Mutating a nanobody against a DUF2384 domain protein

Target, a DUF2384 domain-containing protein from a Solirubrobacterales bacterium: MTLTEVGQSETTFAGRLAAAALGSGVGLVDLERLLPVSERTLRRWLDGETNPRPRDRERALEVIVVLEELARVFKPEGAAIWLFAPNPAFDFAKPADLLTEGRYLEVIGAIEAMGEGVFV

Starting nanobody (VHH): EVQLVESGGGLVQAGESLRLSCAASGSLSRVLGMGWYRQPPGKQREGVAAISVLGRLKYAESVKGRFAISKANAKNTVYLQMNSLRPEDTAVYYCKVRTLVGSYWGQGTQVTVSS

Backbone model:
Amino acid sequence: MTLTEVGQSETTFAGRLAAAALGSGVGLVDLERLLPVSERTLRRWLDGETNPRPRDRERALEVIVVLEELARVFKPEGAAIWLFAPNPAFDFAKPADLLTEGRYLEVIGAIEAMGEGVFV
Amino acid sequence: EVQLVESGGGLVQAGESLRLSCAASGSLSRVLGMGWYRQPPGKQREGVAAISVLGRLKYAESVKGRFAISKANAKNTVYLQMNSLRPEDTAVYYCKVRTLVGSYWGQGTQVTVSS
């Protein structure tokens, strides 16, 4: 039984976060708004100087997954706009606000609804 | 550490049915979705059907109404019921499991539909 190596080629946390940010067009400022850590901490994660602590890792992975999903549906400029704009599907809360509350599955659901015919 | 066990492929005649299954096991983190892709001879791999952790279904336009994806409750097993098969459905079919930490692919199973 063969396991795919797609996740293995981006096994470092730093690599996966960088690829997700690049693919979705989300910048460092946007990441700081999405994660409960300082810009300095984010730079250290991206440079590979430190790995997130367990409490931050799960939240970071949730954000990474949402960014990866957005990259499949949006051109880079569109993903950040969508994340930080009030959305009727969320009673006009921003998708980014749901992410900071840990509600990433609801955000994924909304992205999936827009990505008709796009497979992940 | 993660294992995908695929089964159900084979040779059939046009109009017949096949059911594919894929069981994911091992040290899985949160599963976000499971699905099927296929690679027809000489073509790029394309999505066929997927089911998300929230239960949302997706189908390629070419298989809507003929194929049905489902998953077993409380298990990481996905099925693809393929009805009214056509020669253009001939391909290697791959199971994919997406998790919070990455994605995993099965080895593929051959489906051949003769006219």
């Amino acid at each position: 039984m063969t396991l795919t190596e797609v996740g293995q080629s981006e096994t470092t946390f730093a690599g996966r976060l960088a690829a997700a940010a690049l693919g979705s067009g989300v910048g460092l400022v946007d990441l700081e708004r999405l994660l409960p850590v300082s810009e300095r901490t984010l730079r250290r994660w991206l440079d590979g100087e430190t790995n997130p602590r367990p409490r931050d890792r799960e939240r970071a992975l949730e954000v990474i997954v949402v960014l990866e999903e957005l990259a499949r549906v949006f051109k880079p400029e569109g993903a950040a706009i969508w994340l930080f704009a009030p959305n009727p599907a969320f009673d006009f809360a921003k998708p980014a606000d749901l992410l900071t509350e840990g509600r990433y599955l609801e955000v994924i659901g909304a992205i999936e609804a827009m990505g008709e015919g796009v497979f992940v | 550490e993660v294992q995908l066990v695929e089964s159900g492929g084979g040779l059939v005649q046009a109009g017949e049915s096949l059911r594919l299954s894929c069981a994911a096991s091992g040290s899985l983190s949160r599963v976000l979705g499971m699905g099927w892709y296929r690679q027809p001879p000489g073509k790029q791999r394309e999505g066929v059907a997927a089911i998300s952790v929230l239960g949302r279904l997706k189908y390629a336009e070419s298989v809507k109404g003929r194929f049905a994806i489902s998953k077993a409750n409380a298990k990481n097993t996905v099925y693809l019921q393929m009805n009214s098969l056509r020669p253009e459905d001939t391909a290697v079919y791959y199971c994919k499991v997406r998790t919070l930490v990455g994605s995993y692919w099965g080895q593929g199973t051959q489906v051949t539909v003769s006219s």

The site comprised target helix residues, including R16, L61, V65, E69, R72 and E112, and loop residues, notably the C-terminal stretch E116 to V120. At the start, the binder's CDR3 reached R16, L61, V65 and E69, its CDR2 met E112 and F119, and framework Y37 held F119 and V120. Numbering is sequential along each chain, not by an antibody scheme. All structures and binding effects were computed rather than measured, and may be mistaken. Each round mutated the best design so far, the incumbent, and was compared with it.

Round 1. R98Q+V101L changed CDR3, where R98 formed a salt bridge with target E69 and lay against V120, near R72, while V101 grazed R16 and L61. The result was a predicted loss. The complex could not be modelled with confidence. Removing a positive charge beside E69 was a plausible cause, but the mutations were not separated.

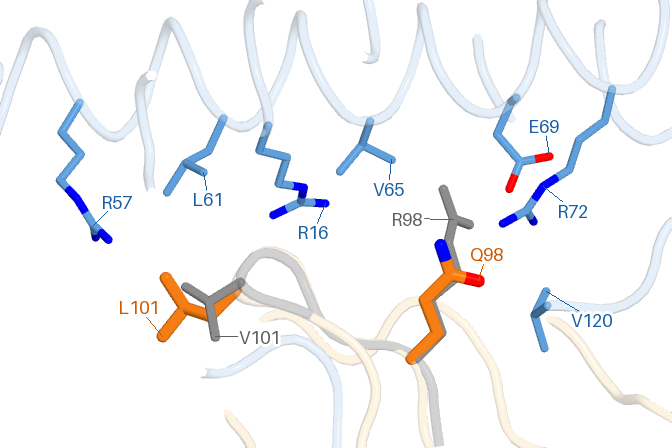
R98Q+V101L near target R16, L61, E69, R72 and V120, with old side chains gray, new ones orange and target residues blue. Dashes in these pictures mark polar contacts in a single prediction; some don't hold up in repeat predictions, and the text doesn't count them.

Round 2. Y104H replaced a CDR3 tyrosine that brushed target T4. Predicted binding stayed level. The histidine made no lasting contact and binder K96 stopped resting against V120, suggesting that neither touch mattered much.

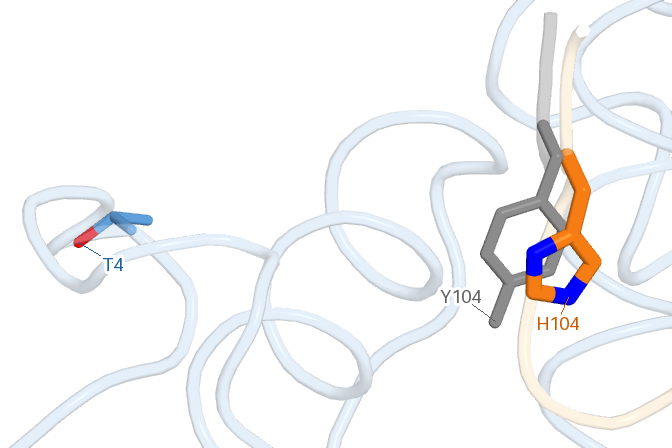
Y104H beside target T4.

Round 3. L54H altered a CDR2 leucine that only skimmed target L105 and G109. It brought a predicted gain and became the incumbent. H54 hydrogen-bonded to E112 and the L105 backbone and nestled against I108 and G109, while binder R98 added a salt bridge to E68. A ring with polar nitrogens probably suited this partly polar helix face better than a purely hydrocarbon side chain.

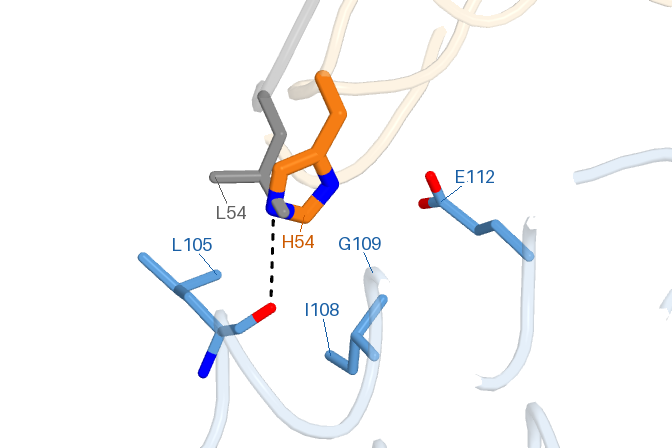
L54H with target L105, I108, G109 and E112.

Round 4. I51L changed a CDR2 residue with no regular target contact. The prediction hardly moved. Leucine also stayed clear of the target, and a new salt bridge from binder R30 to target E58 brought no evident benefit.

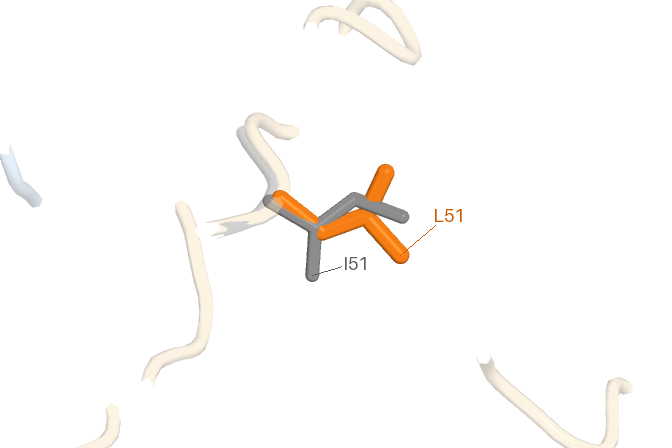
I51L, with no target residue near enough to draw.

Round 5. I51E put an acid in place of the same non-contacting isoleucine. Predicted binding was unchanged. Glutamate found no partner either, so this position seemed to lie outside the interface.

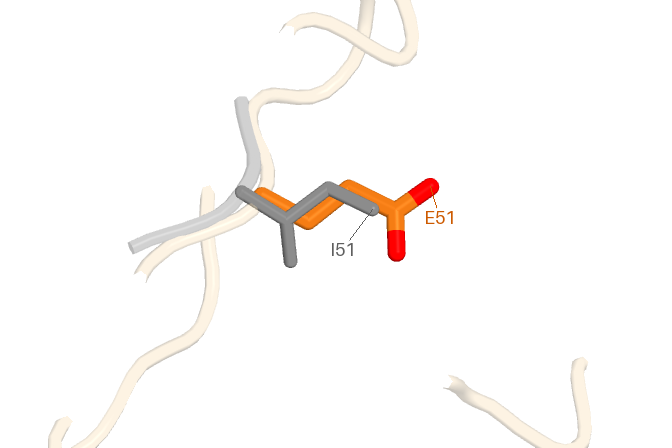
I51E, with no target residue in drawing range.

Round 6. L100M replaced the CDR3 leucine that sat among target L61, E62, V65 and Y104 and hydrogen-bonded through its backbone to R16. A predicted loss followed. Methionine kept all these contacts. Binder K58 gained a hydrogen bond to the G115 backbone, while R98 lost its bonds to E68 and the V65 backbone. The local contacts did not explain the loss.

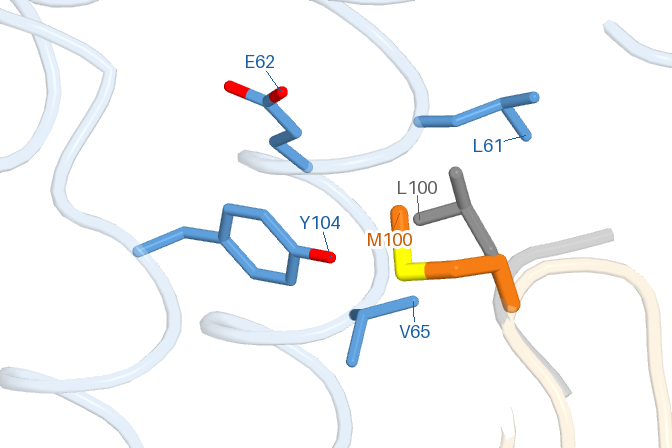
L100M among target L61, E62, V65 and Y104.

Round 7. S103D changed a CDR3 serine that stood clear of the target. There was no predicted effect. Aspartate also made no stable contact, presumably leaving its charge in solvent.

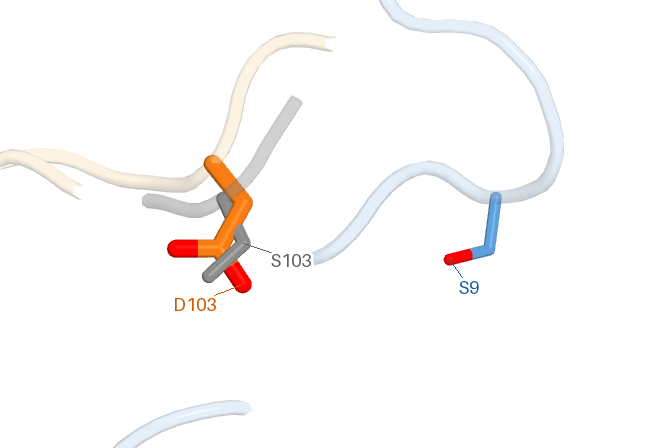
S103D near target S9.

Round 8. L100F+G102A altered the leucine in the patch around target L61 and V65, along with a glycine that grazed R16. Together they gave a predicted loss. F100 retained the leucine's contacts and reached target E58, and A102 still grazed R16. Binder R30 gained salt bridges to target E58 and E62, and binder K58 met V118, but R98 lost its bond to the V65 backbone. Extra contacts did not mean a better design, and neither mutation could be singled out.

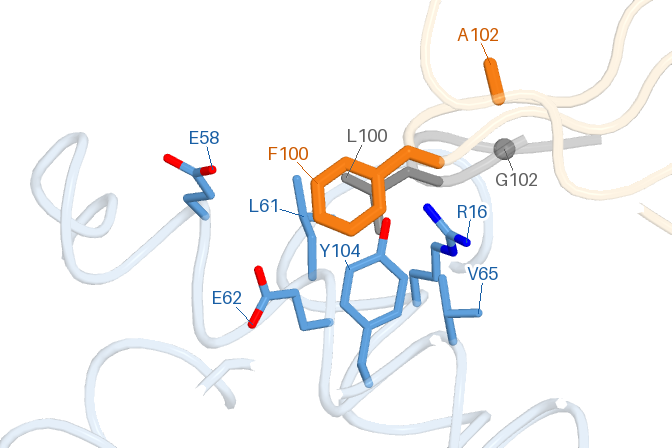
L100F+G102A with target R16, E58, L61, E62, V65 and Y104.

Round 9. K96T+S103D replaced the CDR3 lysine that lay against target V120 and bonded to its backbone, plus the non-contacting serine. The pair was predicted to be neutral. T96 only brushed V120, D103 skimmed Q8 and S9, and binder K58 met V118. Since S103D alone had been neutral, the lysine's bond appeared dispensable.

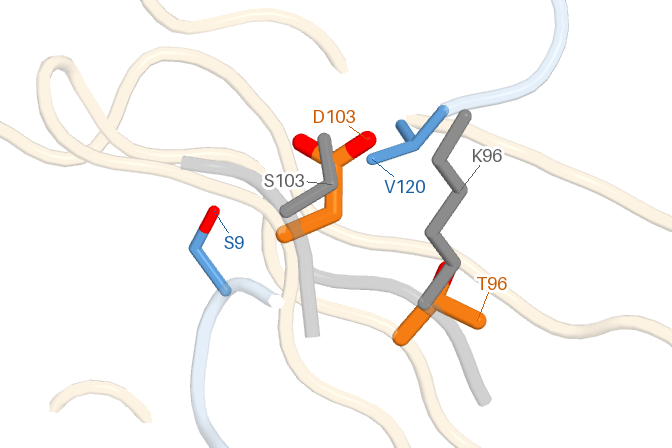
K96T+S103D near target S9 and V120.

Round 10. L100W placed the largest side chain where leucine touched target L61, E62, V65 and Y104. Predicted binding held steady. W100 kept the backbone bond to R16 but leaned on target E58 and L61, and binder R30 bridged to E58 and E62. With tryptophan tolerated, size alone could not account for the earlier losses at this position.

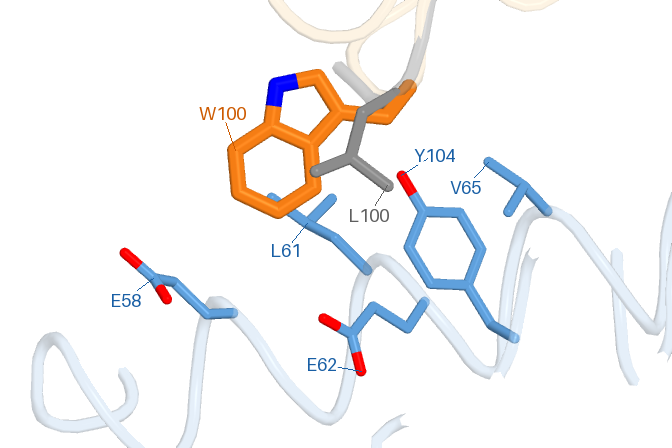
W100 replacing leucine, with target E58, L61, E62, V65 and Y104.

Round 11. R98Y removed the arginine that bridged target E68 and E69 and bonded to the V65 backbone, close to R72. The predicted loss was large. No reliable binding arrangement emerged, probably because neutral tyrosine could not balance the paired glutamates.

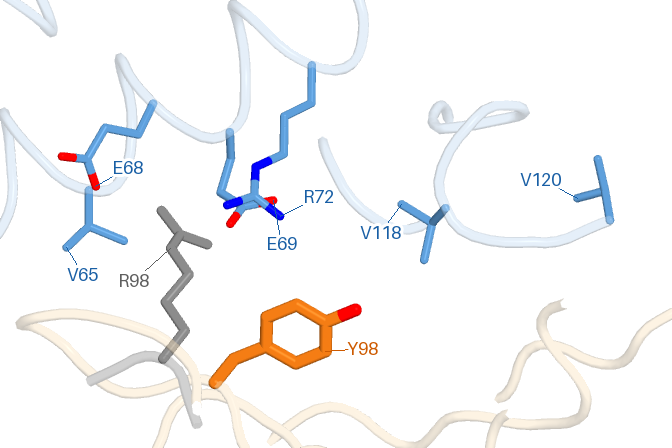
R98Y with target V65, E68, E69, R72, V118 and V120.

Round 12. Y59I changed a CDR2 tyrosine in faint contact with target F119. It made no appreciable predicted difference. Isoleucine touched F119 just as lightly, and binder K58 met V118. R98 lost its bonds to E68 and the V65 backbone, so losing these need not carry a penalty.

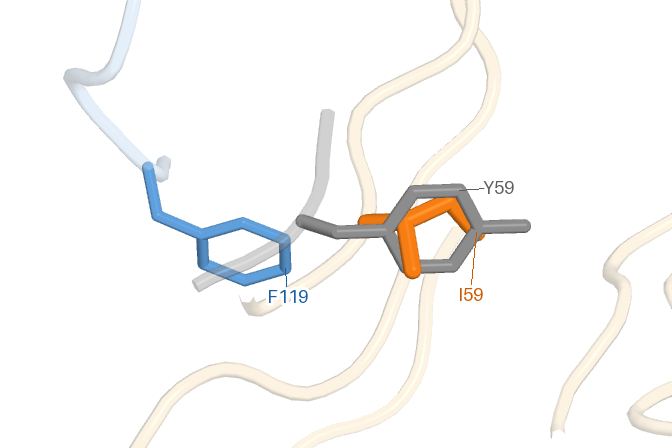
Y59I beside target F119.

Round 13. L32V+G33D altered CDR1, where L32 rested on target V65 and G33 had no persistent contact. The outcome was a predicted loss. V32 still met V65, but D33 lay near the similarly charged E112 and the binder changed position. H54 lost its hold on I108, G109 and E112, although binder R30 bridged to target E58 and E62. Repulsion between the acids was a likely cause, though the valine may have contributed.

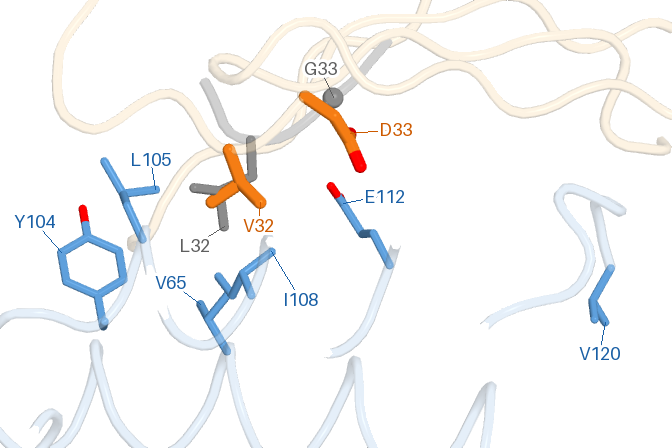
L32V+G33D with target V65, Y104, L105, I108, E112 and V120.

Round 14. G35E added an acid at a CDR1 glycine that did not engage the target. Neither gain nor loss was predicted. E35 formed a salt bridge with R72 and touched F119, and binder R30 bridged to target E58. R98 lost its bonds to E68 and the V65 backbone, so the changes may have offset one another.

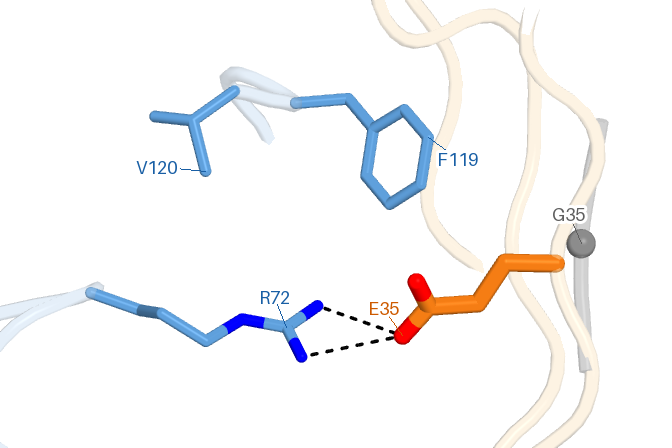
G35E with target R72, F119 and V120.

Round 15. R98H replaced the arginine paired with target E68 and E69. This produced a large predicted loss. H98 merely rested against V120, and new bonds from binder R30 to target E58 and binder K58 to the G115 backbone did not compensate. Histidine, shorter and mostly uncharged, apparently could not serve the acidic patch.

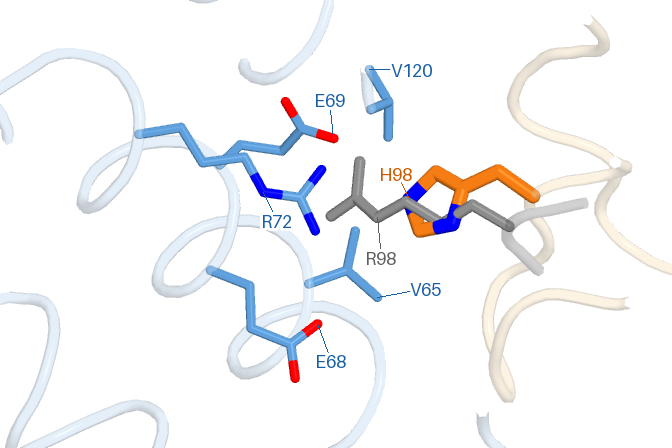
R98H with target V65, E68, E69, R72 and V120.

Round 16. V101S changed the CDR3 valine whose backbone bonded to target R16. The design was predicted to match the incumbent. Serine kept that bond, as expected for a main-chain interaction. Binder K58 also bonded to the G115 backbone, and binder W105 touched target V6.

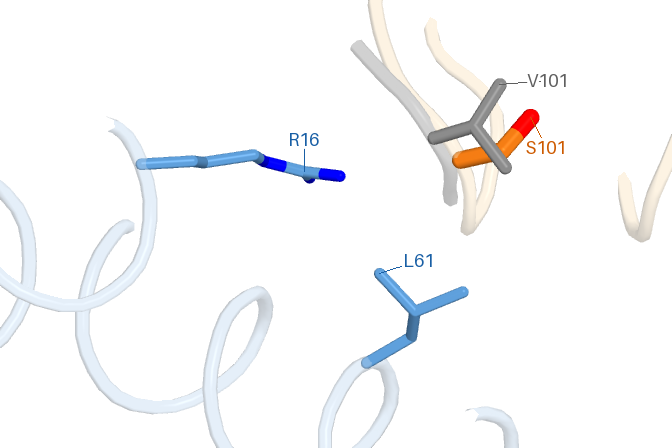
V101S near target R16 and L61.

Round 17. T99S trimmed a CDR3 threonine that brushed target R16 and V65. The prediction was essentially the same. Serine kept those light touches and binder K58 met V118, so the methyl group seemed unimportant.

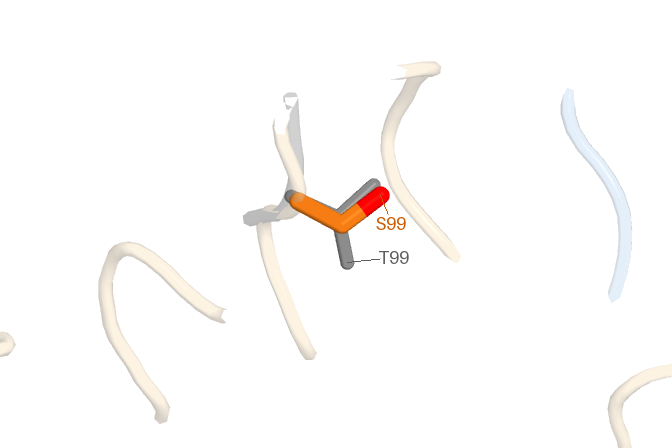
T99S, with no target residue close enough to show.

Round 18. R56K+R98K replaced the CDR2 arginine lying against target E112 and A113 and the CDR3 arginine bridging E68 and E69. A predicted gain made this the incumbent, with H54 retained. K56 bonded to the backbones of E112 and G115 and touched E116 and G117. K98 kept both salt bridges, still near R72, but not the V65 bond. Binder H54 also settled against E112, and K58 against V118. Neither mutation could be credited alone, but lysine's success, where neutral residues had fared poorly, suggested that position 98 needed positive charge.

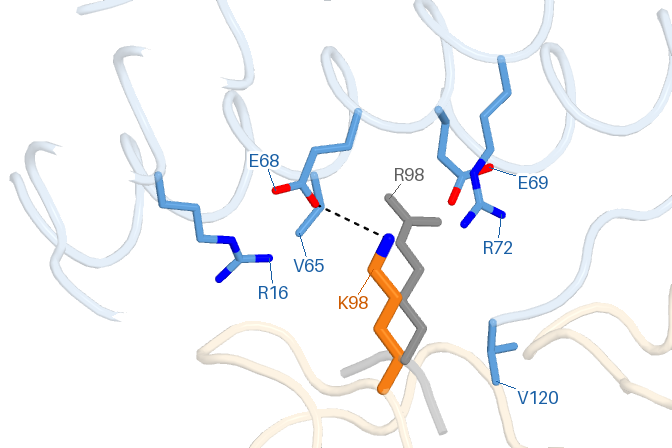
R98K with target R16, V65, E68, E69, R72 and V120.

Round 19. G33R changed the CDR1 glycine, which now grazed target V120. The result was a predicted gain, and the mutation was kept. R33 formed a salt bridge with E69 and lay against R72 despite their shared charge. The binder repositioned: K56 gave up G115 and E116 while resting on E112, K58 bonded to the G117 backbone, and A50 left F119. Another cation at the acidic patch probably helped, consistent with the loss when an acid occupied this position.

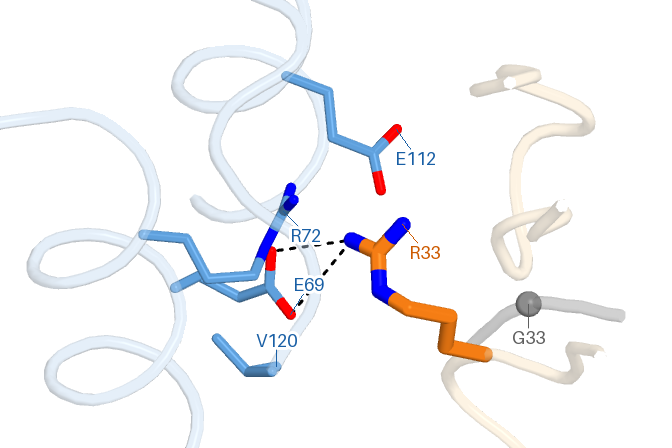
G33R with target E69, R72, E112 and V120.

The best design carried G33R+L54H+R56K+R98K and showed a large predicted gain over the start, with a confidently modelled interface.

Final sequence: EVQLVESGGGLVQAGESLRLSCAASGSLSRVLRMGWYRQPPGKQREGVAAISVHGKLKYAESVKGRFAISKANAKNTVYLQMNSLRPEDTAVYYCKVKTLVGSYWGQGTQVTVSS

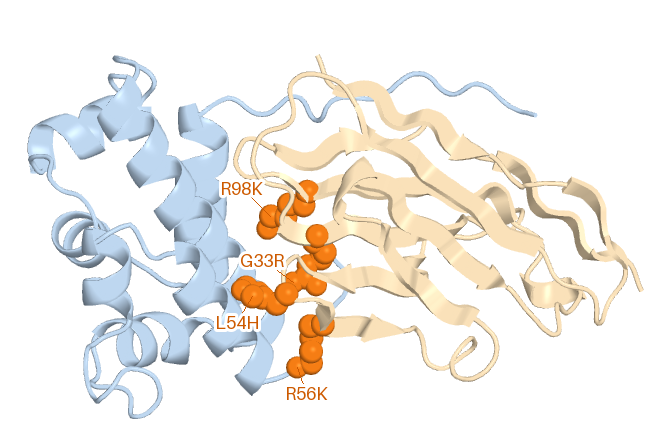
The final complex, target pale blue and binder pale orange, with side chains that differ from the start as orange spheres.

For this target, the predictions favored long, positive side chains facing its E68 and E69: lysine or arginine at binder position 98, supported by arginine at 33. Against the target helix from L105 to E112, they favored histidine at 54, which could both pack and hydrogen-bond, with S52 and K56 also engaging E112. The target's tail was held by binder Y37, an aromatic against F119 and V120, and by K58, which bridged to E116 and lay along G117 to F119, though neither was varied. Binder L32 and L100 covered the hydrophobic surface around target V65, and no replacement at 100 improved on leucine. The backbones of binder residues 100 and 101 bonded to target R16.

The predictions argued against neutral residues at binder position 98 and methionine at 100, and, less certainly because they came in pairs, against L32V+G33D and L100F+G102A. The changes tried at binder positions 51, 59, 96, 99, 103 and 104, like G35E and V101S, offered no predicted advantage.